Mutating a nanobody against a Streptomyces peptidoglycan binding-like domain

A tryptophan on a helix, with a leucine beside it and arginines nearby, marks this site on a peptidoglycan binding-like domain-containing protein from Streptomyces. All structures and binding outcomes here come from computed models of the interface, untested by experiment.

Target: MDPDGAGTLREGATGPEVTELQQRLLRIPDVYRDGATSGSYDPTLTAAVARFQLWYGIRGDETGVYGNDTRAALESRTAPVSG

Starting nanobody: QVQLVESGGGLVQAGGSLRLSCAASGNINDPYILGWYRQTPGSQRELVATIANAEGRFAGNTNYVDSVKGRFTISGDNAKNTVYLQMSSLKPEDTAVYYCNLVVLNLRELETSDYWGQGTQVTVSS

Backbone model:
């Protein structure tokens, strides 16, 4: 089992999973106000994930890292992307 | 570098109301969450309510423990740098020391700093 797990995203990651994270965070008030849907996990996205974790009480993941607890919380608060 | 000043505790009869205040001194330019906790002897501190602040604006995100929903309201005043806990329909089991807690996220270092007030006693008599 991978401790950083399939699906964990952190600064430096790229791809459609990062784009989905960015799209979901833009729907949360005030966490990703200067954000883009670039598909690149940059320092701005790191700050947004950390802000989300702080305000929603997510303690199971490293600050600024999109792990399982953060993903669960974000997905529960946002509808799936249309498709 | 941040100090928290709590006020508003005291003795009240069951069914009554109190408003707790937590004033933060100092400049807080980073994101934070401010919360009220309470503790009875022999127990861990229990979260009561939280409110989030987005760099000087309360973001409207509030959270309450189930036992106080509908009775307590947390709110903030940006101009006074103060958060309030309005407590209504108080019960003897609400008797506790209430603590104000501030957690500030340093975005440069991705670290949090915790600040706690000294606590204020709320006693609800039957």
């Amino acid at each position: 089992m991978d401790p950083d797990g399939a699906g964990t995203l952190r600064e430096g990651a790229t791809g459609p999973e990062v784009t989905e994270l960015q799209q979901r965070l833009l729907r949360i008030p005030d966490v990703y106000r200067d954000g883009a849907t670039s598909g690149s996990y940059d320092p701005t996205l790191t700050a947004a994930v950390a802000r989300f974790q702080l305000w929603y009480g997510i303690r199971g993941d490293e600050t600024g890292v999109y792990g399982n607890d953060t993903r669960a919380a974000l997905e529960s608060r946002t509808a799936p992307v249309s498709g | 570098q941040v100090q928290l000043v709590e006020s508003g505790g005291g003795l009240v009869q069951a069914g009554g109301s109190l408003r707790l205040s937590c004033a933060a001194s100092g400049n807080i330019n980073d994101p934070y969450i401010l919360g009220w906790y309470r503790q009875t002897p022999g127990s861990q501190r229990e979260l009561v309510a939280t409110i989030a602040n987005a760099e000087g604006r309360f973001a409207g995100n509030t959270n309450y423990v189930d036992s106080v929903k509908g009775r307590f309201t947390i709110s903030g005043d940006n101009a006074k740098n103060t958060v309030y806990l309005q407590m209504s329909s108080l019960k003897p089991e609400d008797t506790a020391v209430y603590y104000c807690n501030l957690v500030v996220l340093n975005l440069r270092e991705l670290e949090t700093s915790d600040y706690w007030g000294q606590g204020t006693q709320v006693t609800v008599s039957s």

Numbering is sequential along each chain, rather than by an antibody scheme. Initially, the binder's CDR1 and CDR2 loops surround target W55, while CDR3 lies along target T46, A47, A50, R51 and L54. Each round mutates the binder, starting from the best design so far and compared with it.

Round 1. Changing P to T at position 31 and L to Y at position 105 is predicted to weaken binding greatly. Binder P31 in CDR1 originally rests on target R51 and W55, and L105 in CDR3 on A50 and R51. The variant cannot be placed reliably, so its contacts offer no explanation.

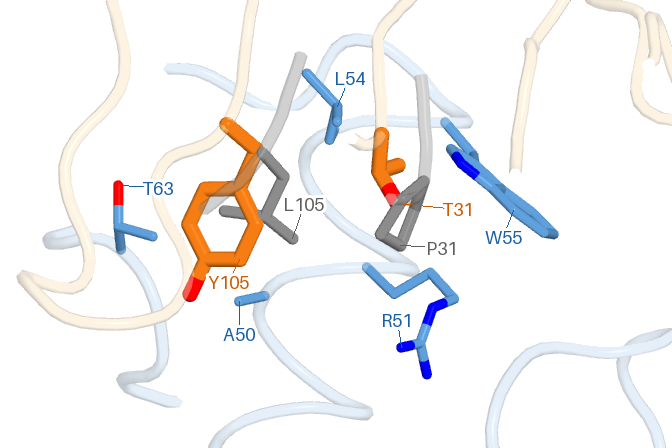
The mutations at positions 31 and 105 near target A50, R51 and W55, with old side chains gray, new ones orange and target residues blue. These views use one predicted model apiece and draw its polar contacts as dashes; the text goes by what most predictions agree on, which may be fewer bonds.

Round 2. With A to E at position 54 and D to E at position 114, predicted affinity increases. In CDR2, E54 keeps the alanine's contact with target W55 and adds salt bridges to R33 and R51, while binder E55 loses its bridge to R51. Position 114 makes no steady contact either way, so glutamate's reach toward the arginines at 54 is the likelier cause. Both mutations are kept.

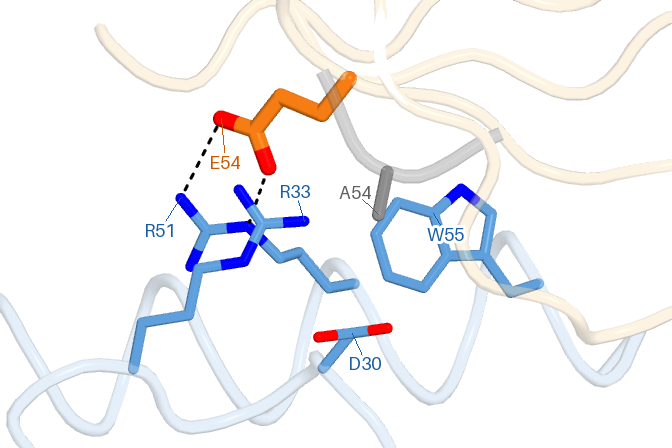
A to E at position 54, with target R33, R51 and W55.

Round 3. After E to D at position 54 and L to N at position 105, predicted binding is much weaker. No dependable pose emerges. The shorter aspartate may not reach both target arginines, and polar asparagine may suit target A50 poorly.

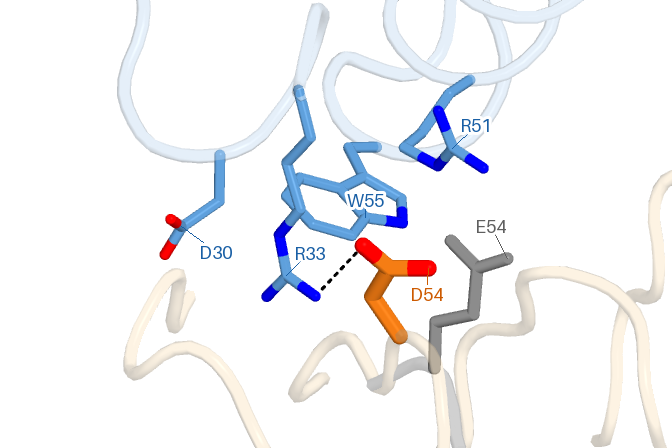
E to D at position 54, with target R33, R51 and W55.

Round 4. Combining N to F at position 53 with L to S at position 110 is predicted to impair binding severely. Binder N53 only grazes target W55, whereas L110 in CDR3 covers T46 and T63. Serine might leave that patch bare, but the variant's placement is too uncertain to tell.

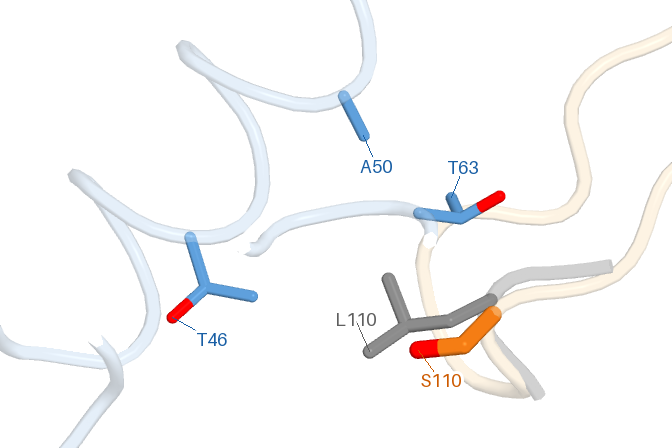
L to S at position 110 near target T46 and T63, with the variant overlaid on the earlier pose.

Round 5. With A to Q at position 52 and L to E at position 107, predicted affinity decreases sharply. Q52 still touches target W55, and E107 trades contact with A47 for a salt bridge to R51. The backbone hydrogen bond from binder Y32 to W55 disappears, suggesting a disturbed fit that the added charge pair cannot offset.

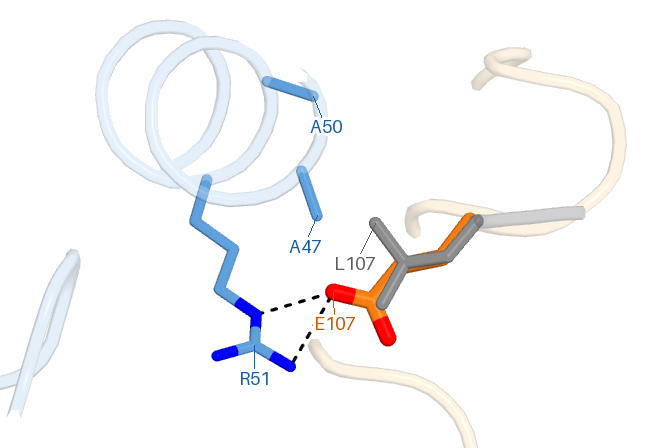
L to E at position 107, with target A47, A50 and R51.

Round 6. Changing P to W at position 31, A to F at position 52 and A to N at position 59 is predicted to weaken binding greatly. All the original side chains are compact and lie against target W55. Larger ones may crowd it, though the model gives no reliable arrangement to check.

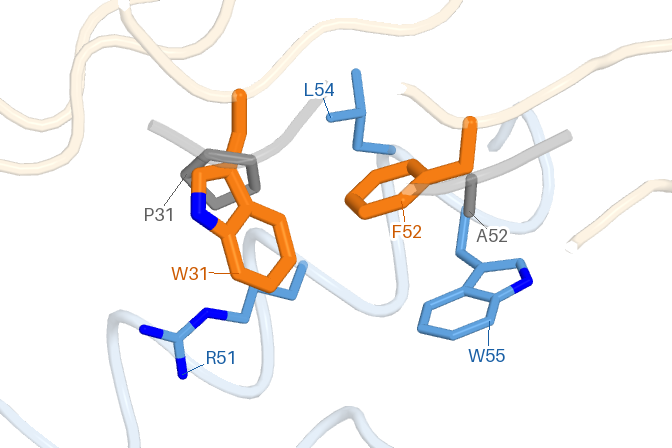
P to W at position 31 and A to F at position 52, with target R51, L54 and W55.

Round 7. With A to R at position 59, V to F at position 103 and L to Y at position 105, predicted binding is far weaker. Binder R59 pairs with target D30 but sits near the positive R33. F103 stays on target L54, while Y105 leaves A50 for L54 and hydrogen bonds to W55. The binder shifts and loses the Y32 backbone bond, perhaps to accommodate the added bulk.

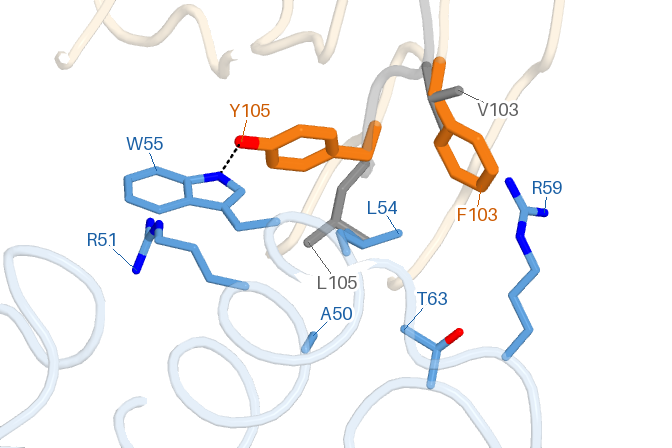
The mutations at positions 103 and 105, with target A50, L54 and W55.

Round 8. Changing V to A at position 103 and L to I at position 105 is predicted to impair binding severely. The originals touch target L54 and A50, respectively, and the variant has no trustworthy pose. Both replacements are nonpolar, which suggests that size and shape also matter here.

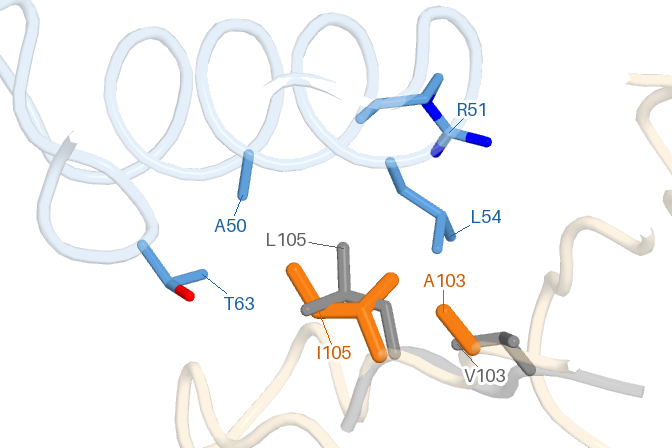
The mutations at positions 103 and 105, with target A50, R51 and L54.

Round 9. With A to P at position 52, E to F at position 54 and A to F at position 59, predicted affinity decreases. All three still touch target W55, but phenylalanine cannot form the salt bridges to R33 and R51. Their loss, along with the Y32 backbone bond, plausibly explains the decline.

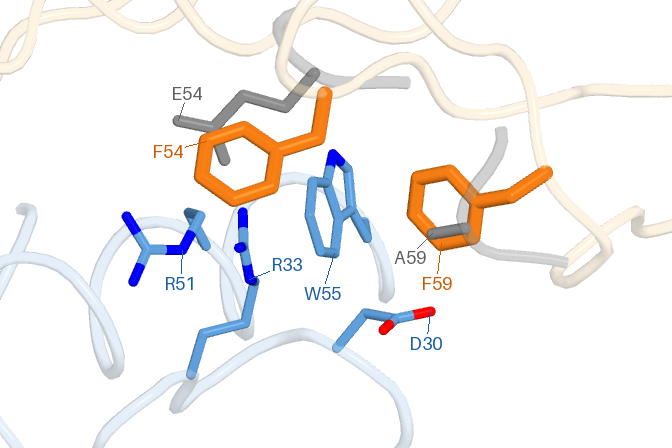
Phenylalanines at positions 54 and 59, with target D30, R33, R51 and W55.

Round 10. Changing Y to N at position 32, A to P at position 52 and V to R at position 103 is predicted to strengthen binding. N32 retains the hydrogen bond to target W55, which uses the backbone, and P52 stays against W55. R103 keeps contact with target L54 and extends to R59, where added packing may outweigh the repulsion between like charges. All three are carried forward, with their separate contributions unknown.

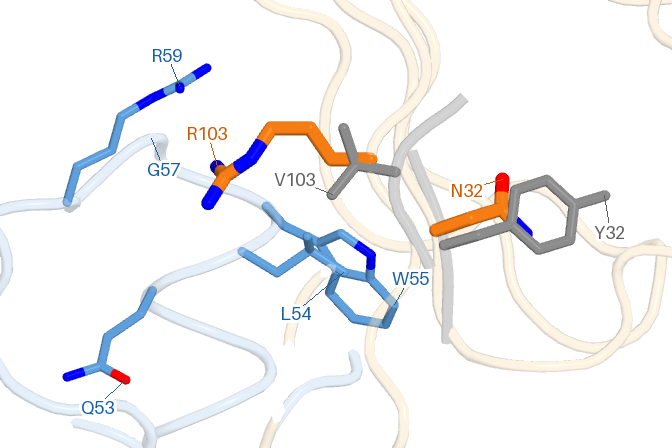
The mutations at positions 32 and 103, with target L54, W55 and R59.

Round 11. After I to H at position 33 and R to Y at position 103, predicted binding is weaker. H33 in CDR1 keeps target L54 but loses W55, and Y103 only brushes L54 and R59. Removing the charge repulsion apparently does not make up for looser packing.

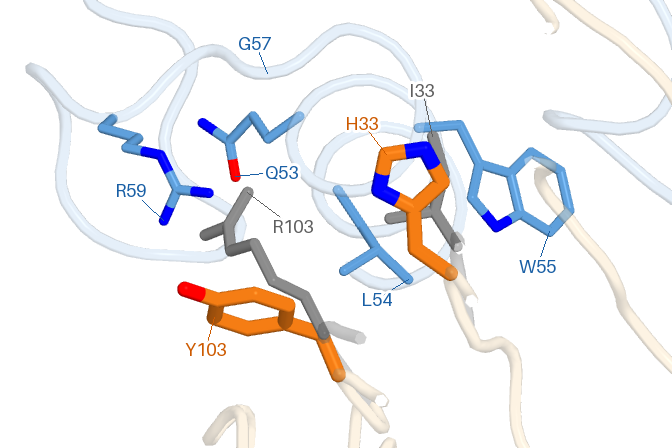
The mutations at positions 33 and 103, with target L54, W55 and R59.

Round 12. With P to T at position 52, L to M at position 105 and T to L at position 112, predicted affinity decreases steeply. Contacts at 52 and 112 change little. M105 moves from target A50 and R51 to L54 and T63, making the loss of the leucine's seat a likely contributor.

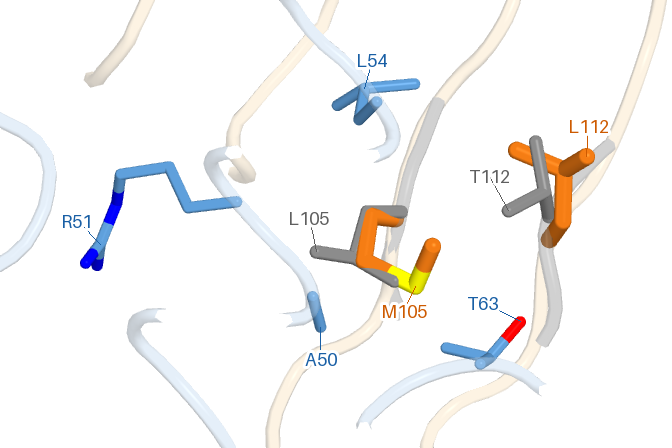
The mutations at positions 105 and 112, with target A50, R51, L54 and T63.

Round 13. Changing I to L at position 33 and L to M at position 34 is predicted to improve binding. L33 packs against target L54 and W55 just as isoleucine does, and position 34 has no steady target contact before or after. The contacts leave the gain unexplained. Both mutations join the best design so far.

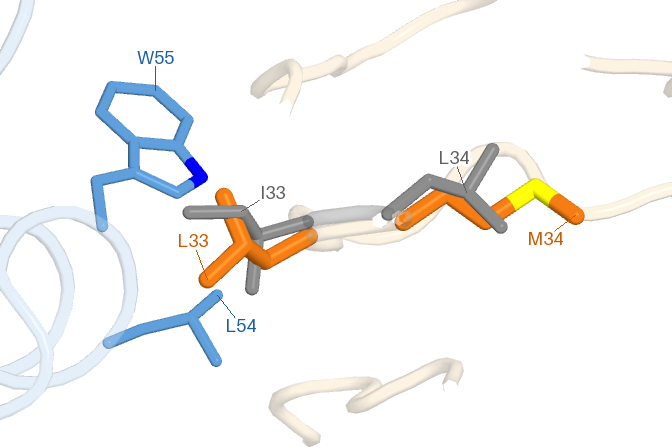
The mutations at positions 33 and 34, with target L54 and W55.

Round 14. With N to V at position 53 and T to V at position 112, predicted binding is essentially unchanged. V53 skims target W55 as asparagine does, and V112 settles against L54 without evident benefit. Neither mutation is kept.

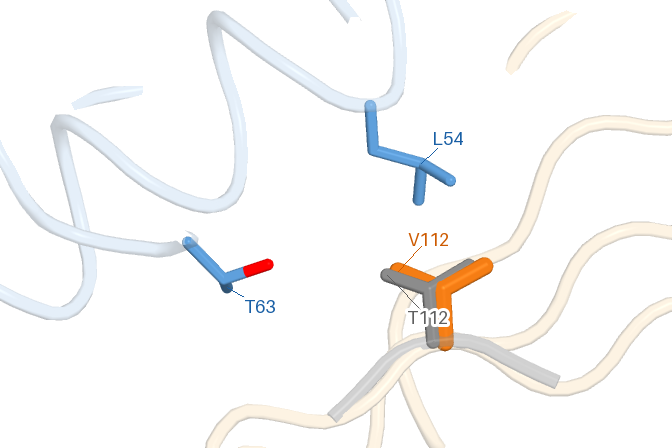
T to V at position 112, with target L54 and T63.

Round 15. Changing P to V at position 31, N to V at position 53 and E to G at position 55 is predicted to weaken binding greatly. The light contacts at 31 and 53 vanish, and 55 has no steady contact either way. Target W55 also loses its backbone bond from binder N32 and its packing with E54, suggesting that the loops sit differently.

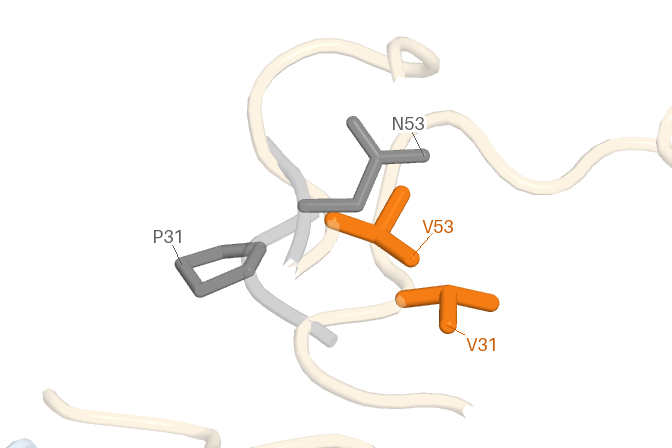
Valines at positions 31 and 53, with the old binder overlaid on the new pose and no target residue near enough to draw.

Round 16. With P to E at position 31, P to F at position 52 and T to N at position 112, predicted binding is much weaker. E31 forms a salt bridge with target R51, F52 touches L54 as well as W55, and N112 hydrogen bonds to T63. However, the binder shifts, losing the N32 backbone bond and the packing of L33 on L54 and E54 on W55. The new contacts seem to cost more than they bring.

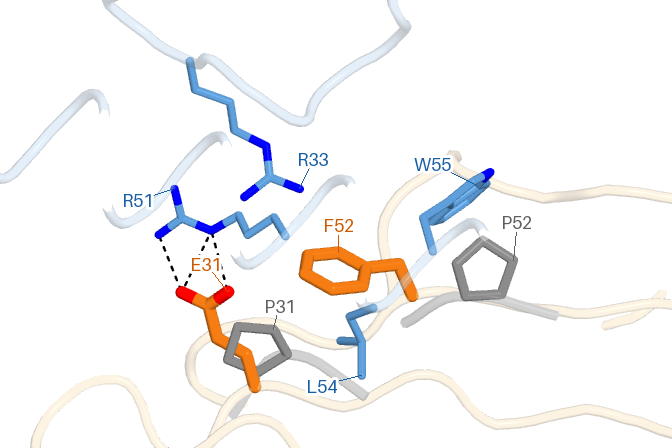
The mutations at positions 31 and 52, with target R51, L54 and W55.

Round 17. After P to V at position 31 and N to V at position 53, predicted affinity decreases sharply. Both positions lose touch with the target, the N32 backbone bond breaks, and binder E54 loses R51 and W55. Since V53 is tolerated in round 14, albeit alongside another mutation, suspicion falls on position 31. Proline's rigid ring may hold CDR1 in shape.

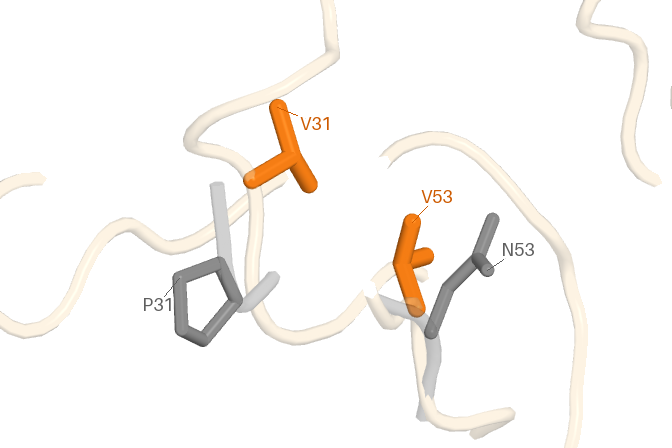
Valines at positions 31 and 53, shown with the old binder superimposed on the new pose and no target residue within drawing range.

Round 18. Changing E to V at position 54 and L to V at position 105 is predicted to impair binding. V54 touches target D30 and W55 but cannot pair with the arginines, and V105 leaves A50 and R51 for L54. Binder A59 also loses D30 and W55. A new salt bridge from binder E55 to R33 seems insufficient compensation.

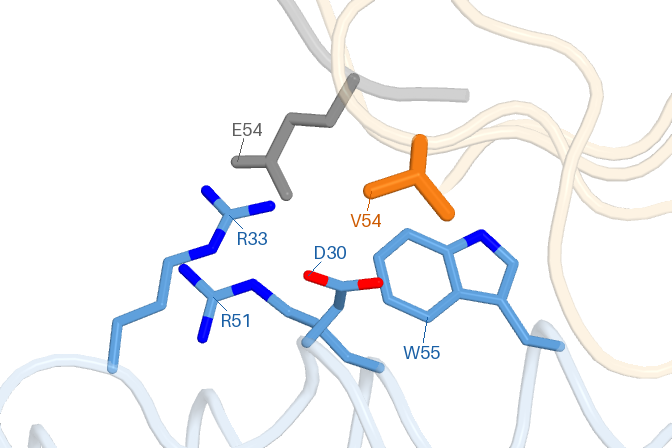
E to V at position 54, with target D30, R33, R51 and W55.

The best design overall comes from round 13 and includes the mutations of rounds 2 and 10. Its modelled interface is confident, and its predicted binding is far stronger than the starting nanobody's.

Final nanobody: QVQLVESGGGLVQAGGSLRLSCAASGNINDPNLMGWYRQTPGSQRELVATIPNEEGRFAGNTNYVDSVKGRFTISGDNAKNTVYLQMSSLKPEDTAVYYCNLRVLNLRELETSEYWGQGTQVTVSS

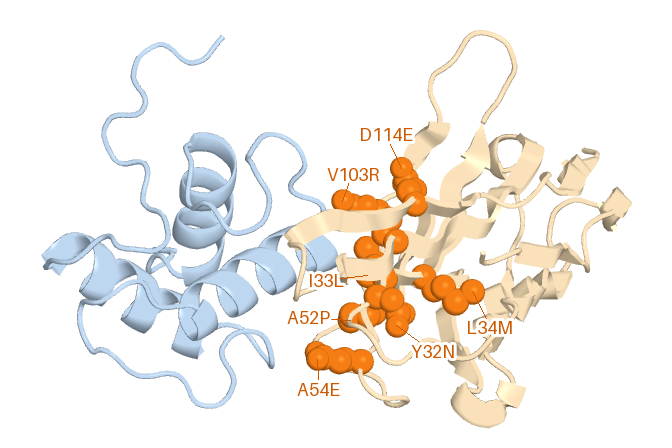
The final complex, with the target pale blue, the binder pale orange and side chains that differ from the start as orange spheres.

The predictions favor surrounding target W55 with compact, nonpolar binder side chains: L33, P52 and A59. They also favor the backbone hydrogen bond from position 32, and a proline at 31 that may support it. Glutamate at binder position 54 suits target R33 and R51. In CDR3, leucines at 105, 107 and 110 cover target A50 and R51, A47, and T46 and T63, respectively. The long R103 spans target L54 and R59, and in the final model binder E114 also pairs with that arginine.

The models disfavor replacing P31, E54 or those leucines, and putting bulky rings beside W55, although each such change comes with other mutations. Above all, they argue against gaining a salt bridge or hydrogen bond at the expense of the fit around W55.